Interviewer: Which surface of the target does this nanobody cover?

Designer: The target is a BrnT family toxin from Dyadobacter. The nanobody lies across strands bearing hydrophobic and aromatic side chains, the loops beside them, and the N-terminus. Every structure and binding change here is computed by a model that scores predicted interfaces, and none is measured.

Interviewer: The target sequence is: MIEFEWDQNNIKHVCDDYPERGNTVFGVESVFYDPDFLVTSKRLIRGELRYYAVGVNSLEMVKAVVYTISGTKVRPISCWPANKQTKRYYYENRKN

The starting binder is: EVQLVESGGGLVQAGGSLRLSCVASGITLRNSLSAWYRQPPGNERDWVATILGGATDYADSVKGRFTVSRDNAKNTLYLQMNSLEPEDTATYYCWDSKYDIWGQGTLVTVSS

Folding the sequences together gives this model.
Amino acid sequence: MIEFEWDQNNIKHVCDDYPERGNTVFGVESVFYDPDFLVTSKRLIRGELRYYAVGVNSLEMVKAVVYTISGTKVRPISCWPANKQTKRYYYENRKN
Amino acid sequence: EVQLVESGGGLVQAGGSLRLSCVASGITLRNSLSAWYRQPPGNERDWVATILGGATDYADSVKGRFTVSRDNAKNTLYLQMNSLEPEDTATYYCWDSKYDIWGQGTLVTVSS
Repeated sequence: MIEFEWDQNNIKHVCDDYPERGNTVFGVESVFYDPDFLVTSKRLIRGELRYYAVGVNSLEMVKAVVYTISGTKVRPISCWPANKQTKRYYYENRKN
Repeated sequence: EVQLVESGGGLVQAGGSLRLSCVASGITLRNSLSAWYRQPPGNERDWVATILGGATDYADSVKGRFTVSRDNAKNTLYLQMNSLEPEDTATYYCWDSKYDIWGQGTLVTVSS
């Protein structure tokens, strides 16, 4: 089972600051269990390596996520609905 | 049955390199959170490196020298160890979060 790092800062940013996205802690975590989860890029931001990825949550909605890893814990940074191009990319690569 | 089996350990001189392998059966490592740990003689098991998808993280003591990777076709996790030091001497274990399962370990001995 994947361990996640949540504190007041990332809960606020991921879930509370964008209520229109409908994110919940469990909903965001479920994206990381998608067997077709796909990392699309990585970026170094202020000395922290952040990963951009796409996957489906437990409600079969395609989500884009930003996250980092610390030890054996995953720290979600952002989560939003994938746009049309990102969904297409996800479905095209999942068939391989 | 779910199983992880490490291999590739051995005796190497300081400054040398080794590549460890961890072959999984009964579990798919693709997009699983997996890690390498090591247990130096007479000490506790310490975390070394983690991989999830294309994302990785490392203990400070091994950053820049060790690289974790995965070959999904072979269902195998790797640890490339370069610039080895005597303090890297340990039994190395692979671990996977899906079943919270450990391998049996492979011994790495680094001599001066």

Numbering runs sequentially along each chain, without an antibody scheme, and substitutions are always in the binder. What does D57->F do?

Designer: In CDR2, D57 rests against target I69 and hydrogen-bonds to the backbone of G71. The candidate is predicted to bind more tightly and becomes the running best. Phenylalanine gives up that bond but spreads over target L49, Y51, T68 and I69, probably burying more nonpolar surface. Among other shifts, binder W47 gains a bond to the target G71 backbone.

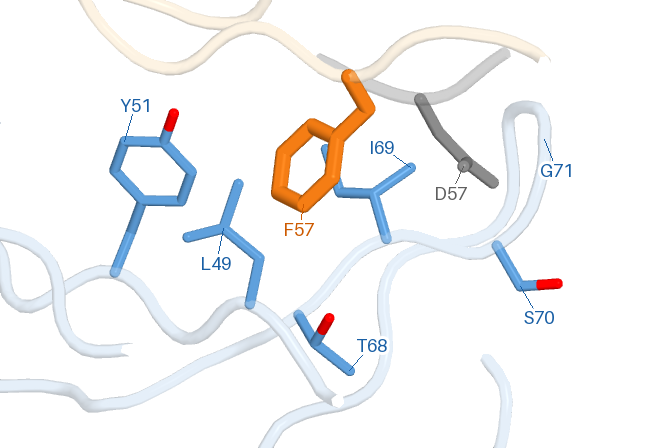
D57->F beside target L49, Y51, I69 and G71, with the old side chain gray, the new one orange and target residues blue. Here and below, any dashes link polar atoms that lie close in one sampled model; only those that persist from model to model count as bonds in the text.

Interviewer: What about R30->Y, N31->S, A35->K and D100->S together?

Designer: In CDR1, R30 forms a salt bridge with target D36, and both R30 and N31 bond to that loop's backbone. Binder A35 and D100 only graze target T72 and M1, respectively. Predicted affinity decreases sharply, and no reliable arrangement of the complex emerges. Disrupted loop bonds could explain it, though no substitution is isolated.

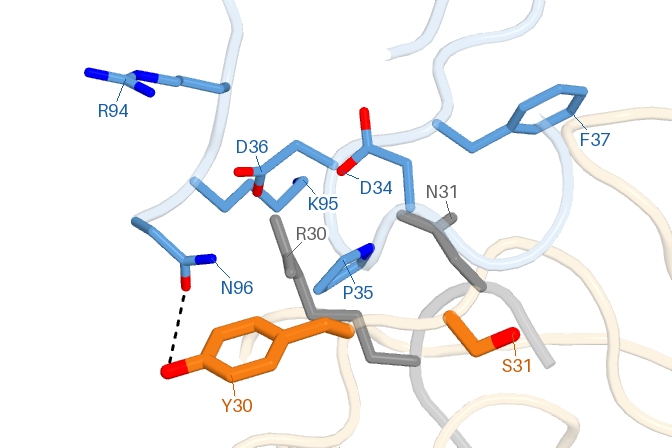
N31->S and R30->Y near target P35, D36 and F37.

Interviewer: And T56->R, F57->I, S97->K and Y99->F?

Designer: Binder T56 and F57 both contact target Y51. In CDR3, S97 bonds backbone to backbone with target M1 and touches I2, while Y99 skims M1. This candidate is far inferior by the score, and its placement is uncertain. Disturbing both loops at once may be too much.

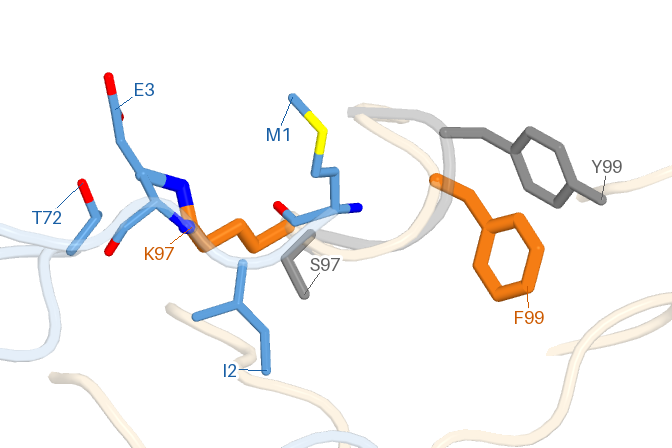
S97->K and Y99->F near target M1, I2 and E3.

Interviewer: How does T56->V fare?

Designer: T56 hydrogen-bonds to target Y51 through its own backbone. The valine version is predicted to bind more weakly. That bond survives, so the contacts don't explain the loss.

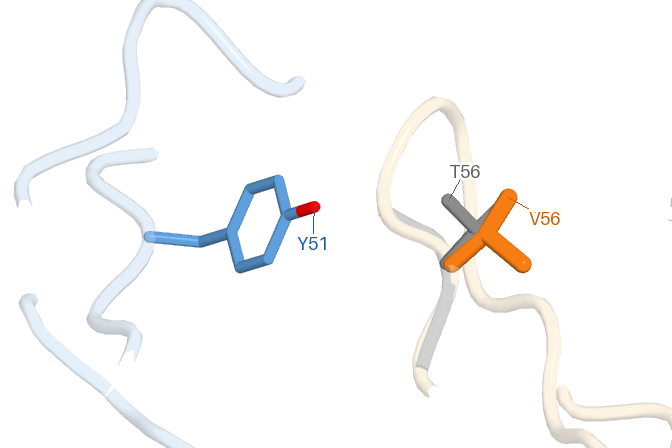
T56->V beside target Y51.

Interviewer: What happens with S97->N?

Designer: Serine sits against target I2, with its backbone bonded to M1. The calculation strongly disfavors asparagine and finds no dependable pose. A longer side chain may fit poorly where the backbones come so close.

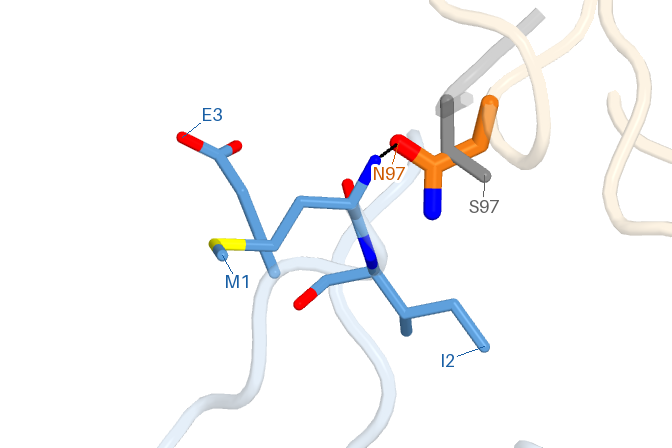
S97->N beside target M1, I2 and E3.

Interviewer: And N31->D?

Designer: N31 lies against target P35 and F37 and hydrogen-bonds to their backbone. The substitution is predicted to destabilize the complex greatly, leaving its geometry unresolved. Aspartate has nearly the same shape but is charged and lacks the amide donor, so it probably suits backbone carbonyls poorly, especially near acidic target D36.

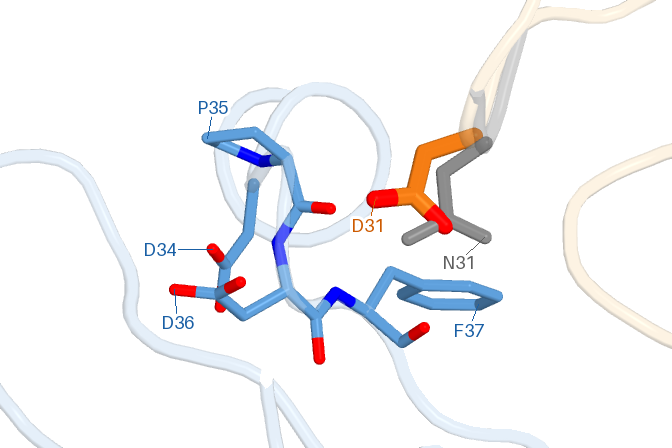
N31->D laid onto the earlier design's pose, near target D34, P35, D36 and F37.

Interviewer: What does A55->S change?

Designer: This CDR2 alanine nestles against target Y51 and Y67. Predicted affinity increases, so S55 joins F57 in the running best. Serine keeps both contacts and adds a hydrogen bond to target Y67. A small hydroxyl group seems to suit the tyrosine's polar tip without crowding it.

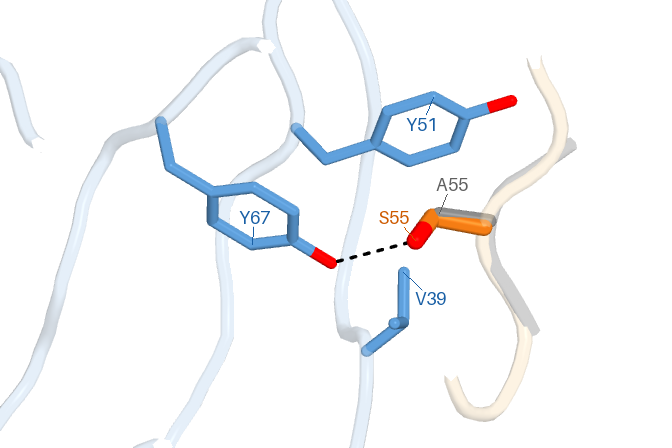
A55->S among target V39, Y51 and Y67.

Interviewer: How about T50->Y, L52->M, F57->P and K98->R?

Designer: Binder T50, L52 and F57 converge on target I69, with T50 also bonding to the G71 backbone. Binder K98 hardly reaches target M1. The candidate is predicted to bind much more weakly and cannot be placed with confidence. Tyrosine's bulk or proline's backbone constraint could be responsible, but their effects aren't separable.

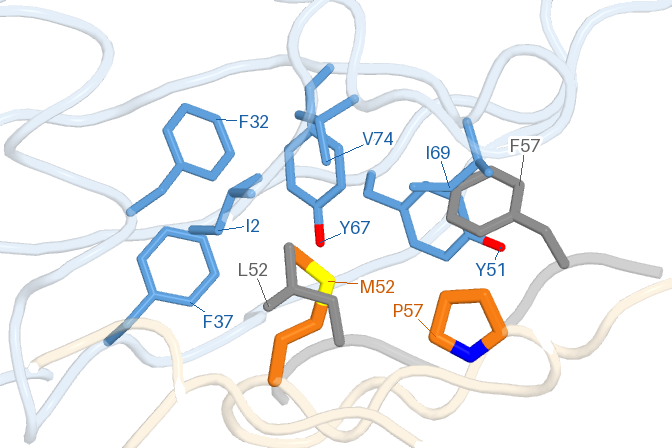
L52->M and F57->P near target Y51, Y67 and I69.

Interviewer: What of S97->A?

Designer: S97 still holds target M1 by the backbone and leans on I2. Alanine is far inferior by the score. It preserves both interactions, so the contacts leave this large drop unexplained.

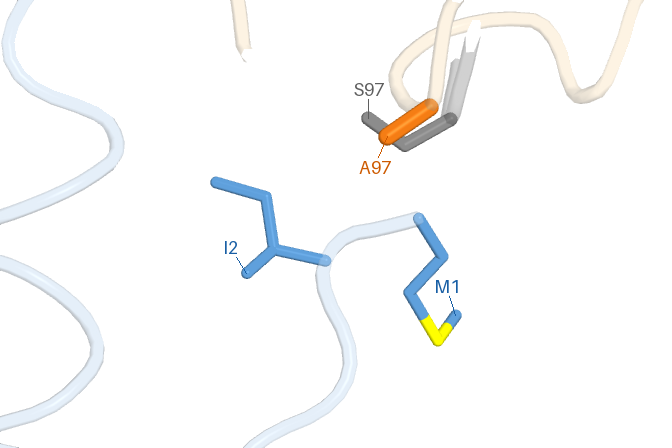
S97->A beside target M1 and I2.

Interviewer: And L33->Q?

Designer: This CDR1 leucine fits against target I2 and T72. With glutamine, predicted affinity decreases steeply and no trustworthy pose remains. A polar amide is probably costly to bury against isoleucine.

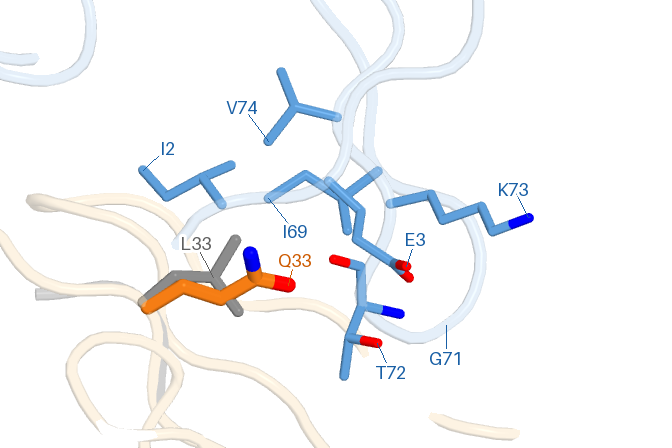
L33->Q laid onto the earlier design's pose, near target I2, T72 and V74.

Interviewer: What comes of R30->W, S55->D, F57->W and S97->W?

Designer: Binder R30 pairs with target D36, S55 bonds to target Y67, F57 covers the strands, and S97 holds the target's N-terminus. The set is heavily disfavored by the calculation, with no settled binding mode. Added bulk and lost polar interactions may both contribute.

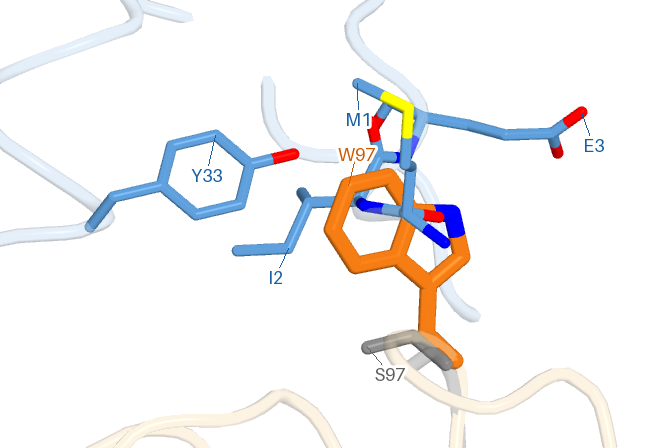
S97->W laid onto the earlier design's pose, near target M1, I2 and Y33.

Interviewer: And N31->G, G54->S, S55->A and F57->D?

Designer: In the running best, N31 touches target P35, G54 brushes target V39 and Y51, and S55 and F57 meet the patch around target Y51. The candidate is predicted to bind more weakly. G31 only grazes its loop, S54 adds little, and A55 loses target Y67. D57 regains its bond to target G71 but covers less of the strands. Thinner packing overall is a plausible cause.

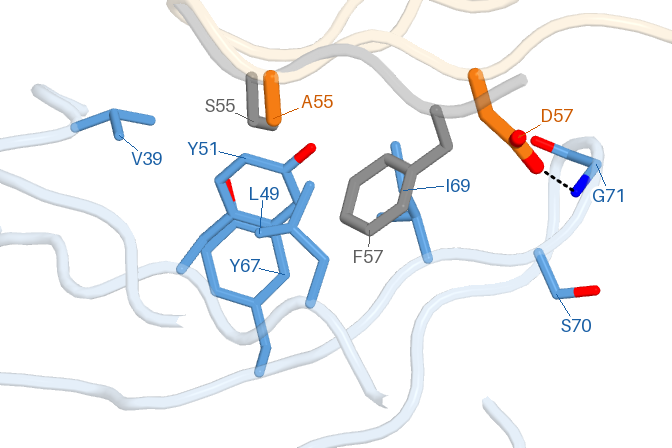
F57->D and S55->A near target Y51, Y67, I69 and G71.

Interviewer: What does W95->T do?

Designer: This CDR3 tryptophan presses against target T72. Threonine is predicted to destabilize the complex severely, and the pose becomes uncertain. Such a short side chain probably cannot fill the space the ring occupies.

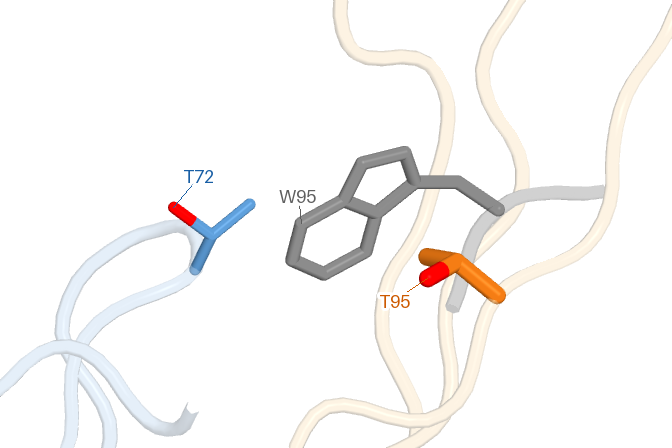
W95->T beside target T72.

Interviewer: How does F57->L compare?

Designer: The ring spans target L49, Y51, T68 and I69. Leucine is inferior by the score. It reaches only target I69 and S70, while binder T50 and L52 lose I69 and W47 loses its bond to target G71. Hydrophobicity alone apparently doesn't reproduce the ring's fit.

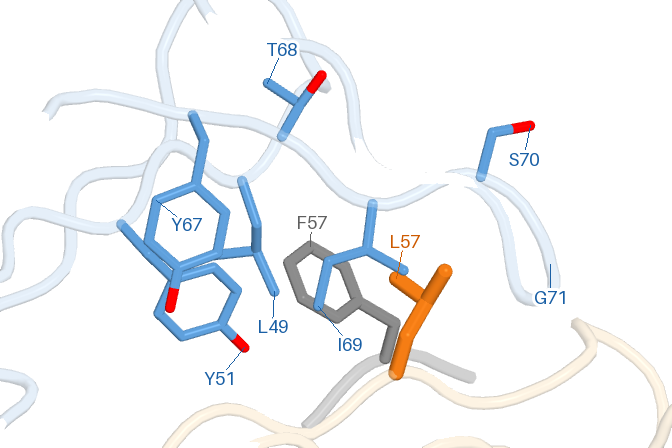
F57->L near target L49, Y51, I69 and S70.

Interviewer: And T50->S?

Designer: Threonine both touches target I69 and bonds to the G71 backbone. Predicted affinity decreases greatly, with no clear placement for the binder. Serine retains the hydroxyl, which suggests that the missing methyl group supplies packing or holds the hydroxyl in position.

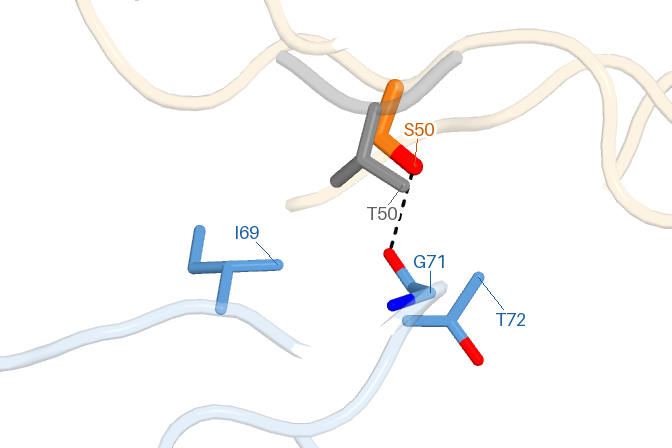
T50->S beside target I69, G71 and T72.

Interviewer: What about S97->G?

Designer: Serine's partners are again target M1 and I2. The calculation strongly disfavors glycine and yields no convincing complex. Extra flexibility may loosen the backbone pairing with M1.

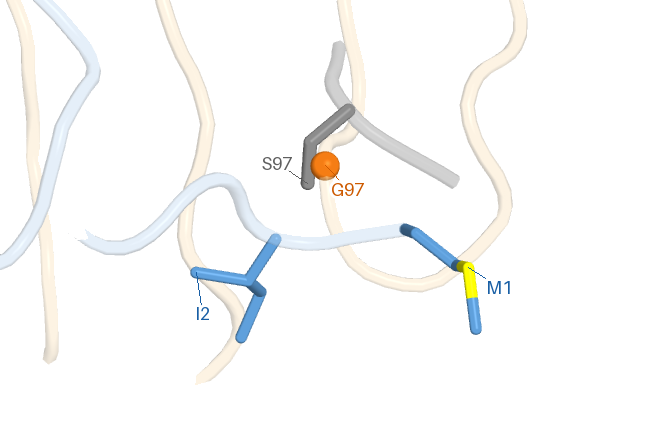
S97->G beside target M1 and I2.

Interviewer: What happens with G53->A, F57->A, S97->A and K98->V?

Designer: G53 has no consistent partner, F57 covers the patch around target I69, S97 meets target M1 and I2, and K98 scarcely touches M1. The candidate is predicted to bind more tightly, and all four substitutions enter the running best. A53 now meets target F37, and V98 meets target I2 and Y33. A57 keeps only target I69, while A97 retains serine's contacts. The new nonpolar packing may outweigh what is lost, but no single substitution can take credit. S97->A is strongly disfavored alone, so its context matters.

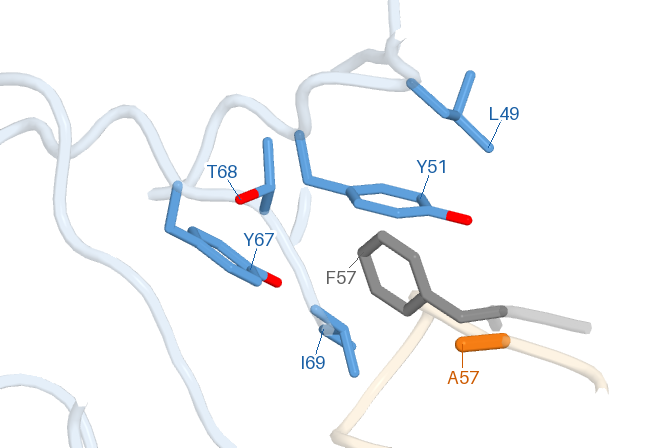
F57->A near target L49, Y51, T68 and I69.

Interviewer: And N31->Y, T50->N, L52->F and V98->W?

Designer: N31 and T50 bond to the target backbone, L52 now lies against target F32 and Y67, and V98 against target I2 and Y33. This candidate is far inferior by the score and lacks a credible pose. The larger aromatics may crowd the interface while those hydrogen bonds are disrupted.

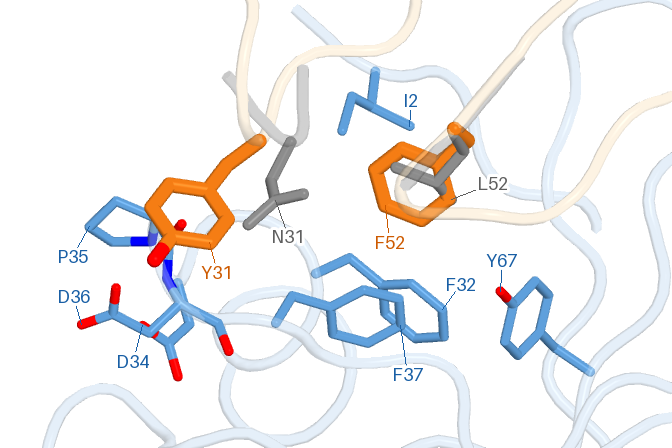
L52->F and N31->Y laid onto the earlier design's pose, near target F32, P35, F37 and Y67.

Interviewer: How about R30->K, A53->G, S55->A and V98->K?

Designer: R30 bonds to target P35 and D36, A53 touches target F37, S55 bonds to target Y67, and V98 rests on target I2 and Y33. Predicted affinity decreases markedly. K30 loses the salt bridge and backbone bond, G53 has no steady partner, A55 lacks the hydrogen bond, and K98 merely brushes target M1. These losses probably add up, even though binder N31 gains contact with target F37.

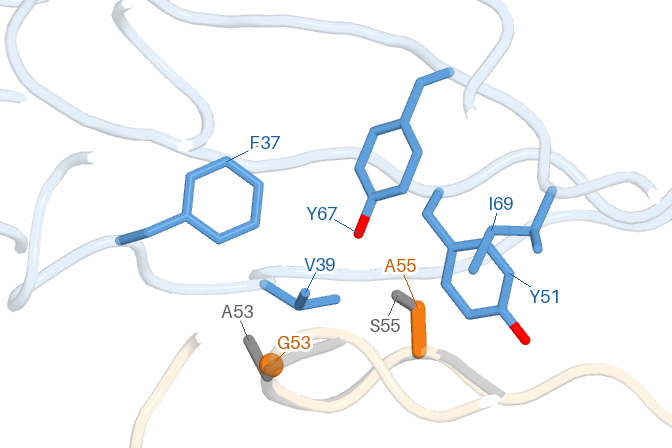
S55->A and A53->G near target F37, Y51 and Y67.

Interviewer: Which design is best overall?

Designer: The one carrying G53->A, A55->S, D57->A, S97->A and K98->V relative to the start. It is predicted to bind far more tightly than the starting binder, and its interface is modelled with confidence.

Its sequence is: EVQLVESGGGLVQAGGSLRLSCVASGITLRNSLSAWYRQPPGNERDWVATILAGSTAYADSVKGRFTVSRDNAKNTLYLQMNSLEPEDTATYYCWDAVYDIWGQGTLVTVSS

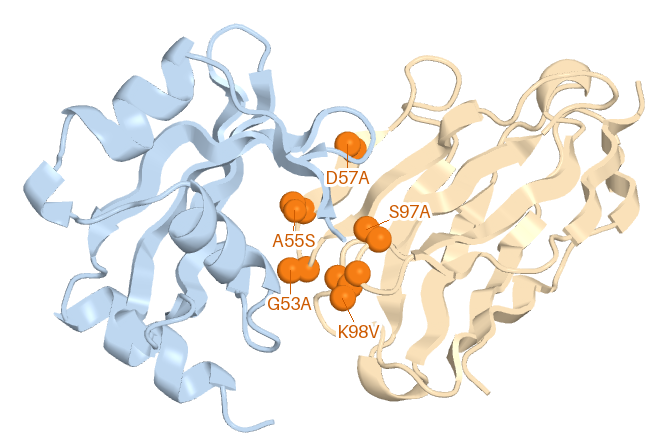
The whole final complex, with the target pale blue, the binder pale orange and side chains that differ from the start as orange spheres.

Interviewer: So what does this target want from a binder?

Designer: The predictions favor precise polar contacts surrounded by compact nonpolar packing. Binder R30 and N31 hold the target loop from P35 to F37, with a positive charge for D36 and a neutral amide for the backbone. Binder position 50 favors threonine against target I69 and G71, and position 55 a small hydroxyl for target Y67.

For packing, they favor binder L33 against target I2 and the large W95 against target T72. Binder A53 and V98 extend the nonpolar contact, though their support comes only from combined substitutions. At binder position 57, phenylalanine is favored over aspartate and leucine, yet alanine serves in the best combination. Position 97 pairs with the backbone of target M1 and favors serine, with alanine succeeding only in that same combination.

The predictions argue against an acid at binder position 31, a polar amide at 33, trimming 50 or 95, valine at 56, and glycine or asparagine at 97. They also disfavor introducing several bulky side chains at once.